Antibody Fv design against a Fido domain-containing protein from Sordariomycetes

Target sequence: MNAFSRSMHEFQLLSSISTYSLEHSPLRIMSSAAPCRFLTVAQVKRLHMRHIAKASPTQPAMLESAVNSPVNHEHYGQKDLFVLAGVLAEKIALDHSYQDGNKRTALYAADMFLKMNGHQLQKRTNGESEAEFNEELSDAHVLVATRRWTPEDLGNYYRSIAEALVKNQED

Starting heavy and light chains, each numbered sequentially: VH: QVQLQQSGADLVRPGASVKLSCTASGFTFTRYPMHWVKQRPEQGLEWIGRISPGNGETKYAPKFQDKATLTADTSSNTAYLQLSSLTSEDTAVYYCGRGLFLSSWGQGTTLTVSS VL: DIVMTQSQKLMSTSVGDRVSITCKASQIVYGDVAWYQQKPGQSPKPLIYLSDKRFTGVPDRFTGSGSGTDFTLTINNVQSDDLADYFCLQFSQFPFTFGAGTKLELK

Structure prediction before any mutation:
């Protein structure tokens, strides 16, 4: 299944979900739900530099396209944060925006996106107990890079392992 | 100290149902899928299915779709394999395994189906 | 279902040898192959995943190679502790499927 076919399928699903969610949201009495927060190209570049290598993208236009892809999907009705994270990660992993580390950059970007929106994949501390989990999480992106997983599949994987961030104060 | 501790050997009659358990320790249970694998000498290793304990999502091999039910209890960190309508073909060793790549395995549970 | 064929059912070797165990998929599985070691009465032990990556704690003398349909587990400097059954697994397509195994024994 190619990217074009997935986009059309996702659009139809998102339209149905968006309509249903708005009619049944328990938060409509208080105020609108917080808008989805998206990463910028600069933020992804910083993640790559911090965690992988001090290198510029070898294909900067591809990185920009990848970062904008979840914004475009949300514009066309995709409201599922985990699917949007999967779209972001797939594009980064497949687009070869960097010479090396595209799969790891994809993971860090998806994790940052989810953290900005109230969930996490990776804990902020790097204890030895986290190393095995983080390695498997990173290696899972090979499955999307070999096109065995769609961005929705990757998003479902993220949903199955993510933790909600604990809120003890107003956001 | 990742550990997957499986329930002990079981002897059951044909036609019955059984529920095998796999209790996890040493890692966060909801962060890994759990698999079940059947082993018989002549049939080798057969993948039964997997469960994502965090949301209960399952995937089954078609051969086991009507035989096996996978569940998980996050309060006890335990994955379960339920086998129904037991026959002699269900006599086997059953393993649980952790992770996308089956990185850790339990010790196995021997199930014998006999009258 | 994808059939994983391990054509060598039994291989004889000596301590110190280099041994190659093969596995062939009936369809392209890309690099989605893992290898497991099993001794009598024990559960499988993980060796290799993603065709060539060692699981944590696996000695360097175990290496994996291949892509597409043809895969090899190579054991360098065989030790007596390496005498076991070896199984490949594909995880490219559901249902996941195992090879029938290759038994490694001393000459």
């Amino acid at each position: 299944m190619n990217a074009f076919s997935r986009s059309m399928h996702e659009f139809q699903l998102l339209s149905s979900i968006s309509t249903y969610s708005l009619e049944h949201s328990p938060l409509r009495i208080m105020s609108s739900a917080a808008p989805c927060r998206f990463l910028t190209v600069a933020q992804v570049k910083r993640l790559h530099m911090r965690h992988i290598a001090k290198a510029s993208p070898t294909q900067p236009a591809m990185l920009e396209s990848a970062v904008n892809s979840p914004v475009n999907h949300e514009h066309y009705g995709q409201k599922d944060l985990f699917v949007l994270a999967g779209v972001l990660a797939e594009k980064i992993a497949l687009d070869h925006s960097y010479q090396d580390g595209n799969k790891r950059t994809a993971l860090y970007a998806a994790d940052m996106f989810l953290k900005m929106n109230g969930h996490q994949l990776q804990k902020r501390t790097n204890g030895e107990s986290e190393a095995e989990f983080n390695e498997e999480l990173s290696d899972a992106h090979v499955l999307v890079a070999t096109r065995r997983w769609t961005p929705e599949d990757l998003g479902n994987y993220y949903r199955s392992i993510a933790e909600a961030l604990v809120k003890n104060q107003e956001d | 100290q990742v550990q997957l501790q499986q329930s002990g050997a079981d002897l059951v009659r044909p036609g019955a149902s059984v529920k095998l358990s796999c209790t996890a320790s040493g890692f966060t249970f909801t962060r890994y899928p759990m698999h079940w694998v059947k082993q018989r000498p002549e049939q080798g290793l057969e993948w039964i299915g997997r469960i994502s304990p965090g949301n209960g999502e399952t995937k089954y091999a078609p051969k086991f779709q009507d035989k096996a039910t996978l569940t998980a209890d996050t309060s006890s960190n335990t994955a379960y394999l339920q086998l129904s309508s037991l026959t002699s073909e269900d006599t086997a060793v059953y393993y649980c395994g952790r992770g996308l790549f089956l990185s850790s395995w339990g010790q196995g549970t021997t199930l014998t189906v006999s009258s | 279902d994808i059939v994983m064929t391990q054509s060598q059912k039994l291989m004889s070797t000596s301590v110190g040898d280099r041994v190659s165990i093969t596995c062939k998929a009936s369809q392209i599985v890309y690099g989605d192959v893992a290898w497991y070691q099993q001794k009598p009465g024990q559960s499988p032990k993980p060796l290799i995943y993603l065709s060539d990556k060692r699981f944590t704690g696996v000695p360097d003398r175990f290496t994996g190679s291949g892509s597409g349909t043809d895969f090899t587990l190579t054991i360098n400097n065989v030790q007596s502790d390496d005498l076991a059954d070896y199984f490949c697994l594909q995880f490219s397509q559901f249902p996941f499927t195992f090879g029938a195994g290759t038994k490694l024994e001393l000459k």

All structures and binding outcomes here are computed predictions, with no affinity measurements behind them.

1. Heavy p.Ser52Lys was expected to hurt badly, so the starting design remained the incumbent. Ser52, in CDR-H2, had only grazed target Ser160. With lysine the complex could not be modelled reliably, leaving no new contacts to interpret. A long, charged side chain may not have fitted where the small serine sat.

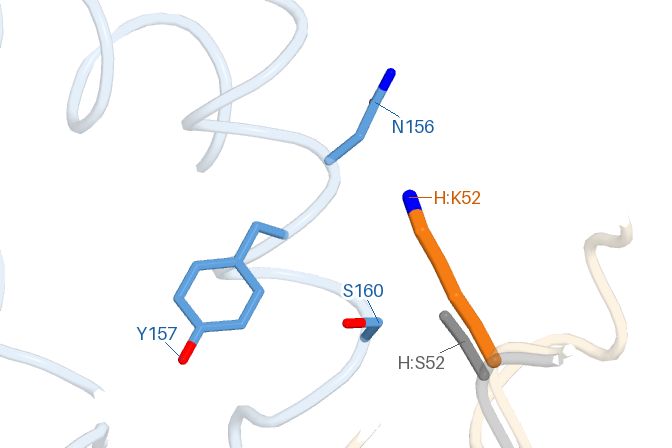
Heavy p.Ser52Lys laid onto the earlier pose near target Asn156, Tyr157 and Ser160, with the old side chain gray, the new one orange and target residues blue. Only one of the repeated predictions is pictured each time, with dashes for its possible hydrogen bonds; the discussion ignores those that don't recur across predictions.

2. Heavy p.Pro33Trp was expected to help, and the variant became the incumbent. Proline at this CDR-H1 position had made only marginal contact with target Glu136. Tryptophan lay against target Tyr157 and hydrogen-bonded to target Ser160, probably benefiting from a ring system that offers both a broad face and an NH donor. Heavy Arg31 also settled against target Lys123 and Glu163, while heavy Asn55 loosened its contact with target Ser160.

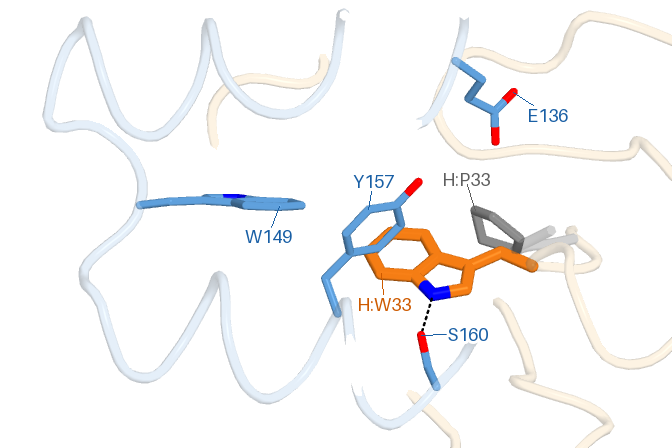
Heavy p.Pro33Trp with target Glu136, Trp149, Tyr157 and Ser160.

3. Heavy p.Asn55Gln + light p.Gln93Lys was expected to make little difference, and neither mutation was kept. In CDR-H2, Asn55 had brushed target Arg159 and Ser160, and the longer glutamine rested against that arginine. Light position 93, in CDR-L3, made no lasting contact with the target as either residue. Both positions appeared peripheral.

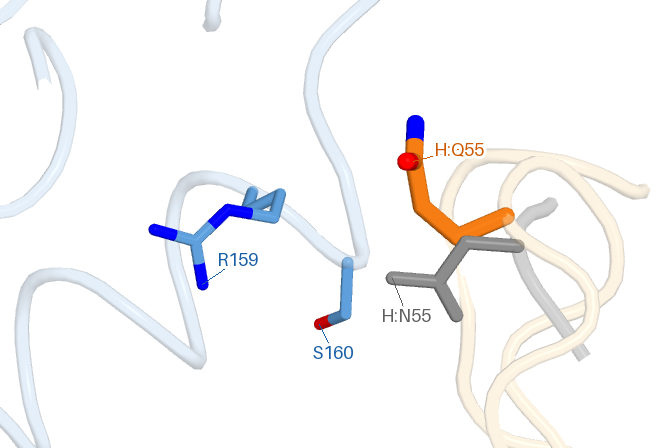
Heavy p.Asn55Gln with target Arg159 and Ser160.

4. With heavy p.Phe101Gln, the expectation was that binding would be severely hurt, and the incumbent stood. Phe101, in CDR-H3, had lain against target Glu136 and Asp139, about a helical turn apart. The glutamine variant gave no dependable binding pose. This suggested that a flexible amide could not replace the flat ring, even beside acidic residues.

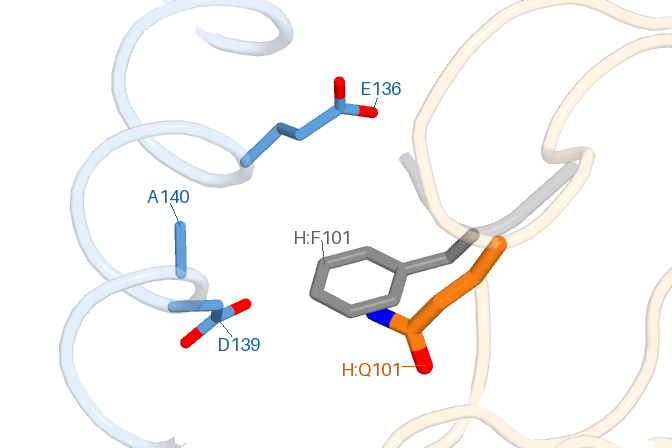
Heavy p.Phe101Gln laid onto the earlier pose near target Glu136, Asp139 and Ala140.

5. Light p.Tyr30Trp was expected neither to help nor to hurt, and it was dropped. Tyrosine and tryptophan at this CDR-L1 position both leaned on target Arg148, so the larger ring apparently added little. A new hydrogen bond from heavy Ser52 to the backbone of target Ser160 brought no net predicted gain.

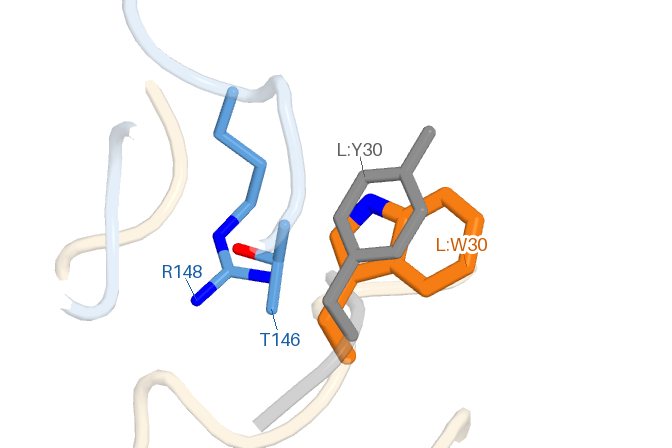
Light p.Tyr30Trp with target Thr146 and Arg148.

6. Heavy p.Gly54Lys was expected to help and was carried into the incumbent. Glycine had left this CDR-H2 position out of regular contact with the target. Lysine reached the end of a target helix, lying along Ser160 and Ala162 and hydrogen-bonding to the backbone of Arg159 and Ala162. Helix ends often expose carbonyls that welcome a donor, a plausible source of the gain. Heavy Trp33 also came to rest against target Trp149 and Ser160, and heavy Arg31 formed a salt bridge with target Glu163 while easing off target Lys123.

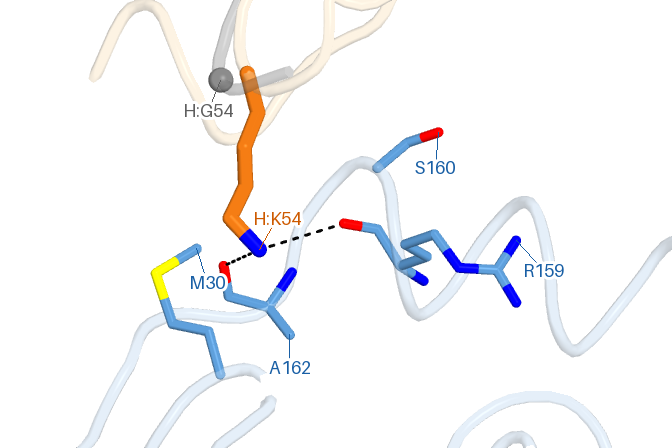
Heavy p.Gly54Lys with target Arg159, Ser160 and Ala162.

7. Light p.Tyr30Glu + p.Asp32Ala was expected to help, and both mutations joined the incumbent. Both original CDR-L1 residues had pressed against target Arg148. Glu30 kept that contact, without a salt bridge, while Ala32 only skimmed target Leu143 and Arg148. The backbone of light Ile28 gained a hydrogen bond to target Arg148, and light Phe91 regained contact with target Leu143. Heavy Arg31 bonded to the backbone of target Ile161 and drew away from the like charge of target Lys123, though heavy Trp33 lost some contact with target Ser160. Smaller side chains may have let the loop seat better, but neither mutation could be credited alone.

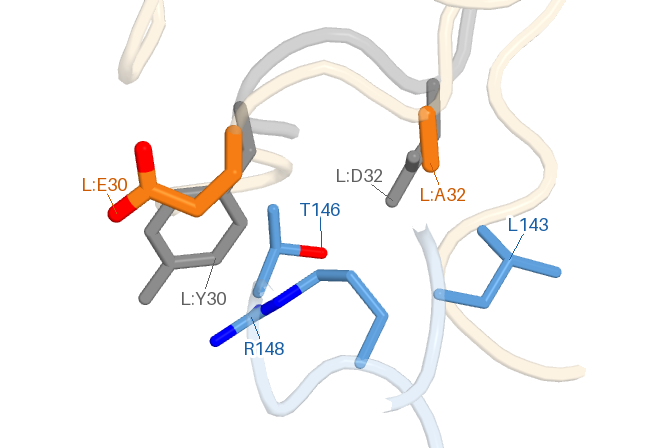
Light p.Tyr30Glu + p.Asp32Ala with target Leu143, Thr146 and Arg148.

8. Heavy p.Leu100Tyr was expected to hurt a great deal and was discarded. Leu100, in CDR-H3, had nestled among target Glu136, Ala140, Trp149 and Tyr157. Tyrosine kept the backbone hydrogen bond to target Glu136, but its side chain met only target Leu143 and Trp149, hydrogen-bonding to the latter. Heavy Trp33 lost target Trp149, and heavy Arg31 shifted back toward target Lys123. The ring was probably too long for this largely hydrophobic pocket.

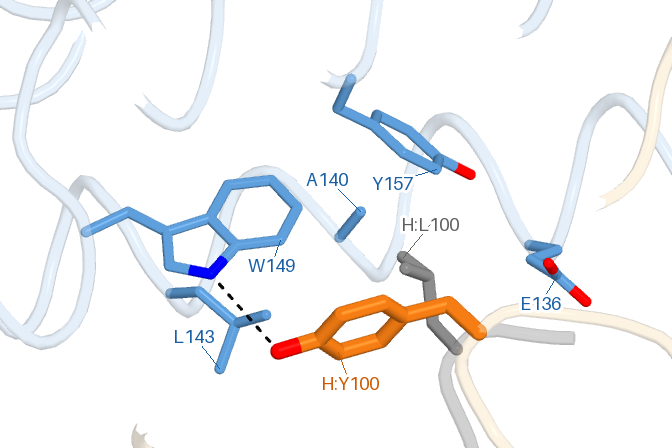
Heavy p.Leu100Tyr with target Glu136, Ala140, Leu143, Trp149 and Tyr157.

9. For heavy p.Lys54Gln, no appreciable change in binding was expected, and lysine stayed. Glutamine preserved the contact with target Ser160 and the hydrogen bond to the backbone of target Ala162, but lost the bond to target Arg159. Reach and a hydrogen-bond donor therefore seemed to matter more here than positive charge.

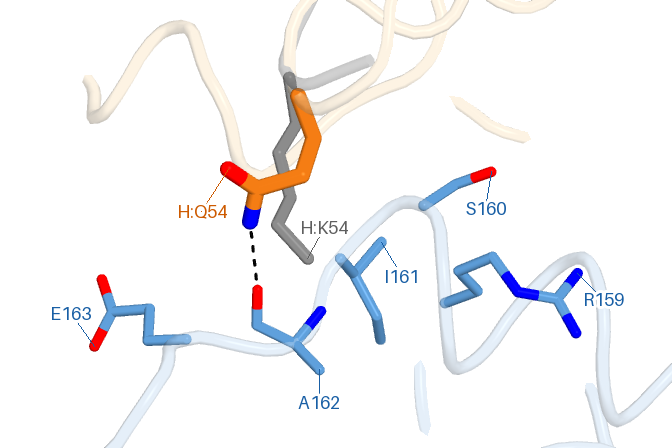
Heavy p.Lys54Gln with target Arg159, Ser160 and Ala162.

10. Heavy p.Tyr32Asp + p.Arg98Leu was expected to hurt heavily, leaving the incumbent in place. Tyr32, in CDR-H1, had covered target Phe133 and Glu136 and hydrogen-bonded to the backbone of target Phe133. Arg98, in CDR-H3, had formed a salt bridge with target Glu132. No trustworthy pose emerged for the variant. Removing a ring and a positive charge while adding an acid probably suited this acidic helix poorly, although the two effects could not be separated.

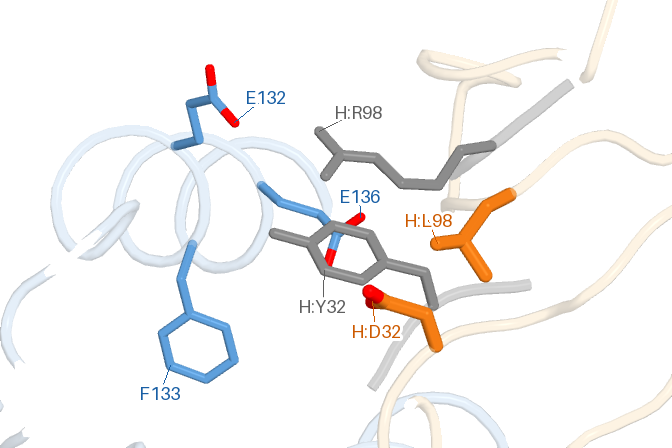
Heavy p.Tyr32Asp + p.Arg98Leu with target Glu132, Phe133 and Glu136.

11. Heavy p.Phe101Leu was expected to hurt sharply and was not retained. Leucine hardly reached target Glu136 and Asp139, where phenylalanine had rested, and neighbouring heavy Leu100 lost its side-chain contacts with target Glu136 and Tyr157. A new hydrogen bond between heavy Ser103 and target Glu132 did not compensate. Hydrophobicity alone seemed insufficient, and the ring may also have helped hold heavy Leu100 in its pocket.

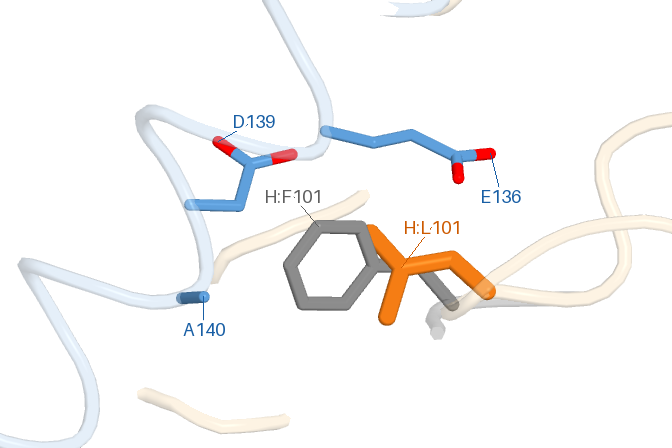
Heavy p.Phe101Leu with target Glu136, Asp139 and Ala140.

12. Light p.Leu50Gly was expected to hurt, so the incumbent kept its leucine. That CDR-L2 side chain had sat against target Asp139 and Val142, whereas glycine offered nothing to meet them. Light Lys53 also lost its salt bridge to target Glu135, and heavy Leu100 its contact with target Tyr157. The leucine likely both covered the helix and steadied nearby contacts.

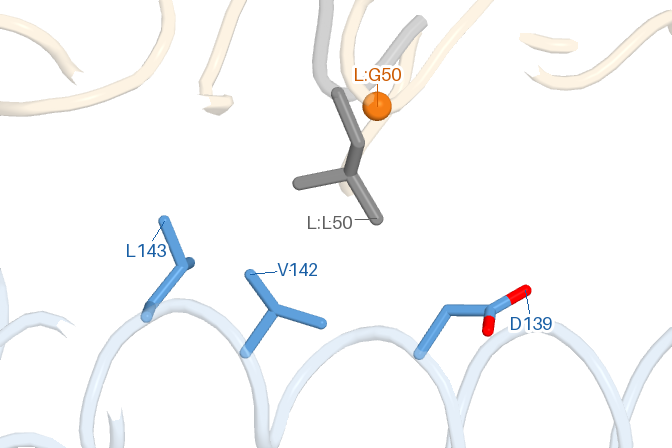
Light p.Leu50Gly with target Asp139, Val142 and Leu143.

13. Heavy p.Phe101Asp + light p.Tyr49His was expected to hurt, and the pair was set aside. Aspartate replaced the ring's contacts with a negative charge close to target Asp139, a probable repulsion, and heavy Leu100 slipped from target Tyr157 toward Asp139 and Leu143. At light framework position 49, histidine kept tyrosine's hydrogen bond to target Asp139 but leaned on target Glu135 instead. The contacts did not explain why the predicted loss was smaller than with glutamine or leucine at heavy 101.

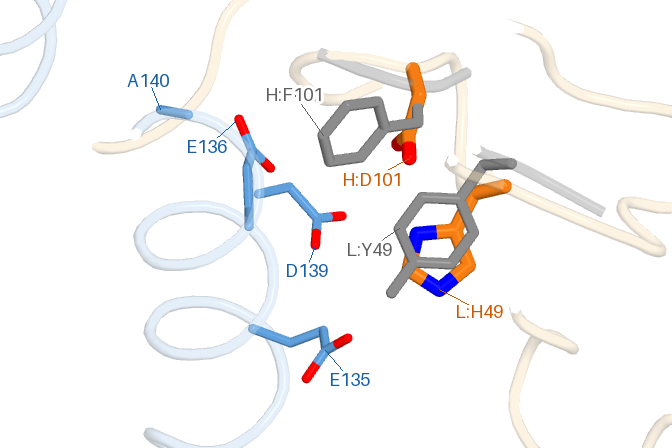
Heavy p.Phe101Asp + light p.Tyr49His with target Glu135, Glu136, Asp139 and Ala140.

14. Heavy p.Arg31Lys was expected to leave binding much as it was, and arginine was retained. In CDR-H1, Arg31 had formed salt bridges with target Glu130 and Glu163 and hydrogen bonds to the backbone of target Leu121 and Ile161. Lysine kept only the shared contact with target Phe133. Losing this network at so little predicted cost suggested that it contributed less than it appeared to.

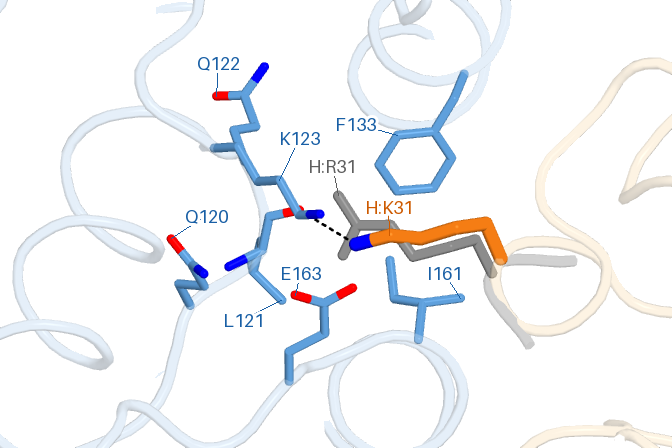
Heavy p.Arg31Lys with target Leu121, Lys123, Phe133, Ile161 and Glu163.

The best design was the incumbent from trial 7, carrying heavy p.Pro33Trp + p.Gly54Lys and light p.Tyr30Glu + p.Asp32Ala. It was predicted to bind far better than the starting design, with a confidently modelled interface.

Final sequences: VH: QVQLQQSGADLVRPGASVKLSCTASGFTFTRYWMHWVKQRPEQGLEWIGRISPKNGETKYAPKFQDKATLTADTSSNTAYLQLSSLTSEDTAVYYCGRGLFLSSWGQGTTLTVSS VL: DIVMTQSQKLMSTSVGDRVSITCKASQIVEGAVAWYQQKPGQSPKPLIYLSDKRFTGVPDRFTGSGSGTDFTLTINNVQSDDLADYFCLQFSQFPFTFGAGTKLELK

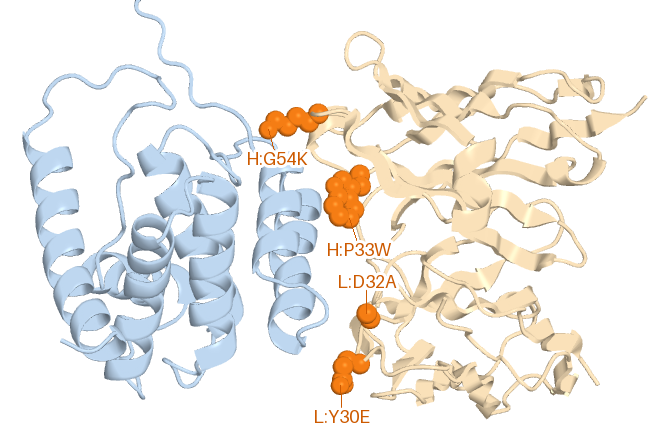
The final complex, with the target pale blue, the binder pale orange and side chains differing from the start as orange spheres.

Overall, the predictions favored a core of well-fitted side chains: leucine at heavy 100 in the pocket formed by target Ala140, Trp149 and Tyr157, phenylalanine at heavy 101 over target Glu136 and Asp139, and leucine at light 50 beside target Val142. They rewarded tryptophan at heavy 33 against target Tyr157, and a long hydrogen-bond donor at heavy 54, lysine or glutamine, reaching the target backbone at Ala162. As pairs, they favored heavy Tyr32 with Arg98 along the acidic helix, and light Glu30 with Ala32 near target Arg148.

The changes predicted to be worth avoiding were lysine at heavy 52, tyrosine at heavy 100, glycine at light 50 and loss of the ring at heavy 101. New acids facing the target's Glu132 to Asp139 stretch also looked unfavorable, though they were tried only alongside other mutations.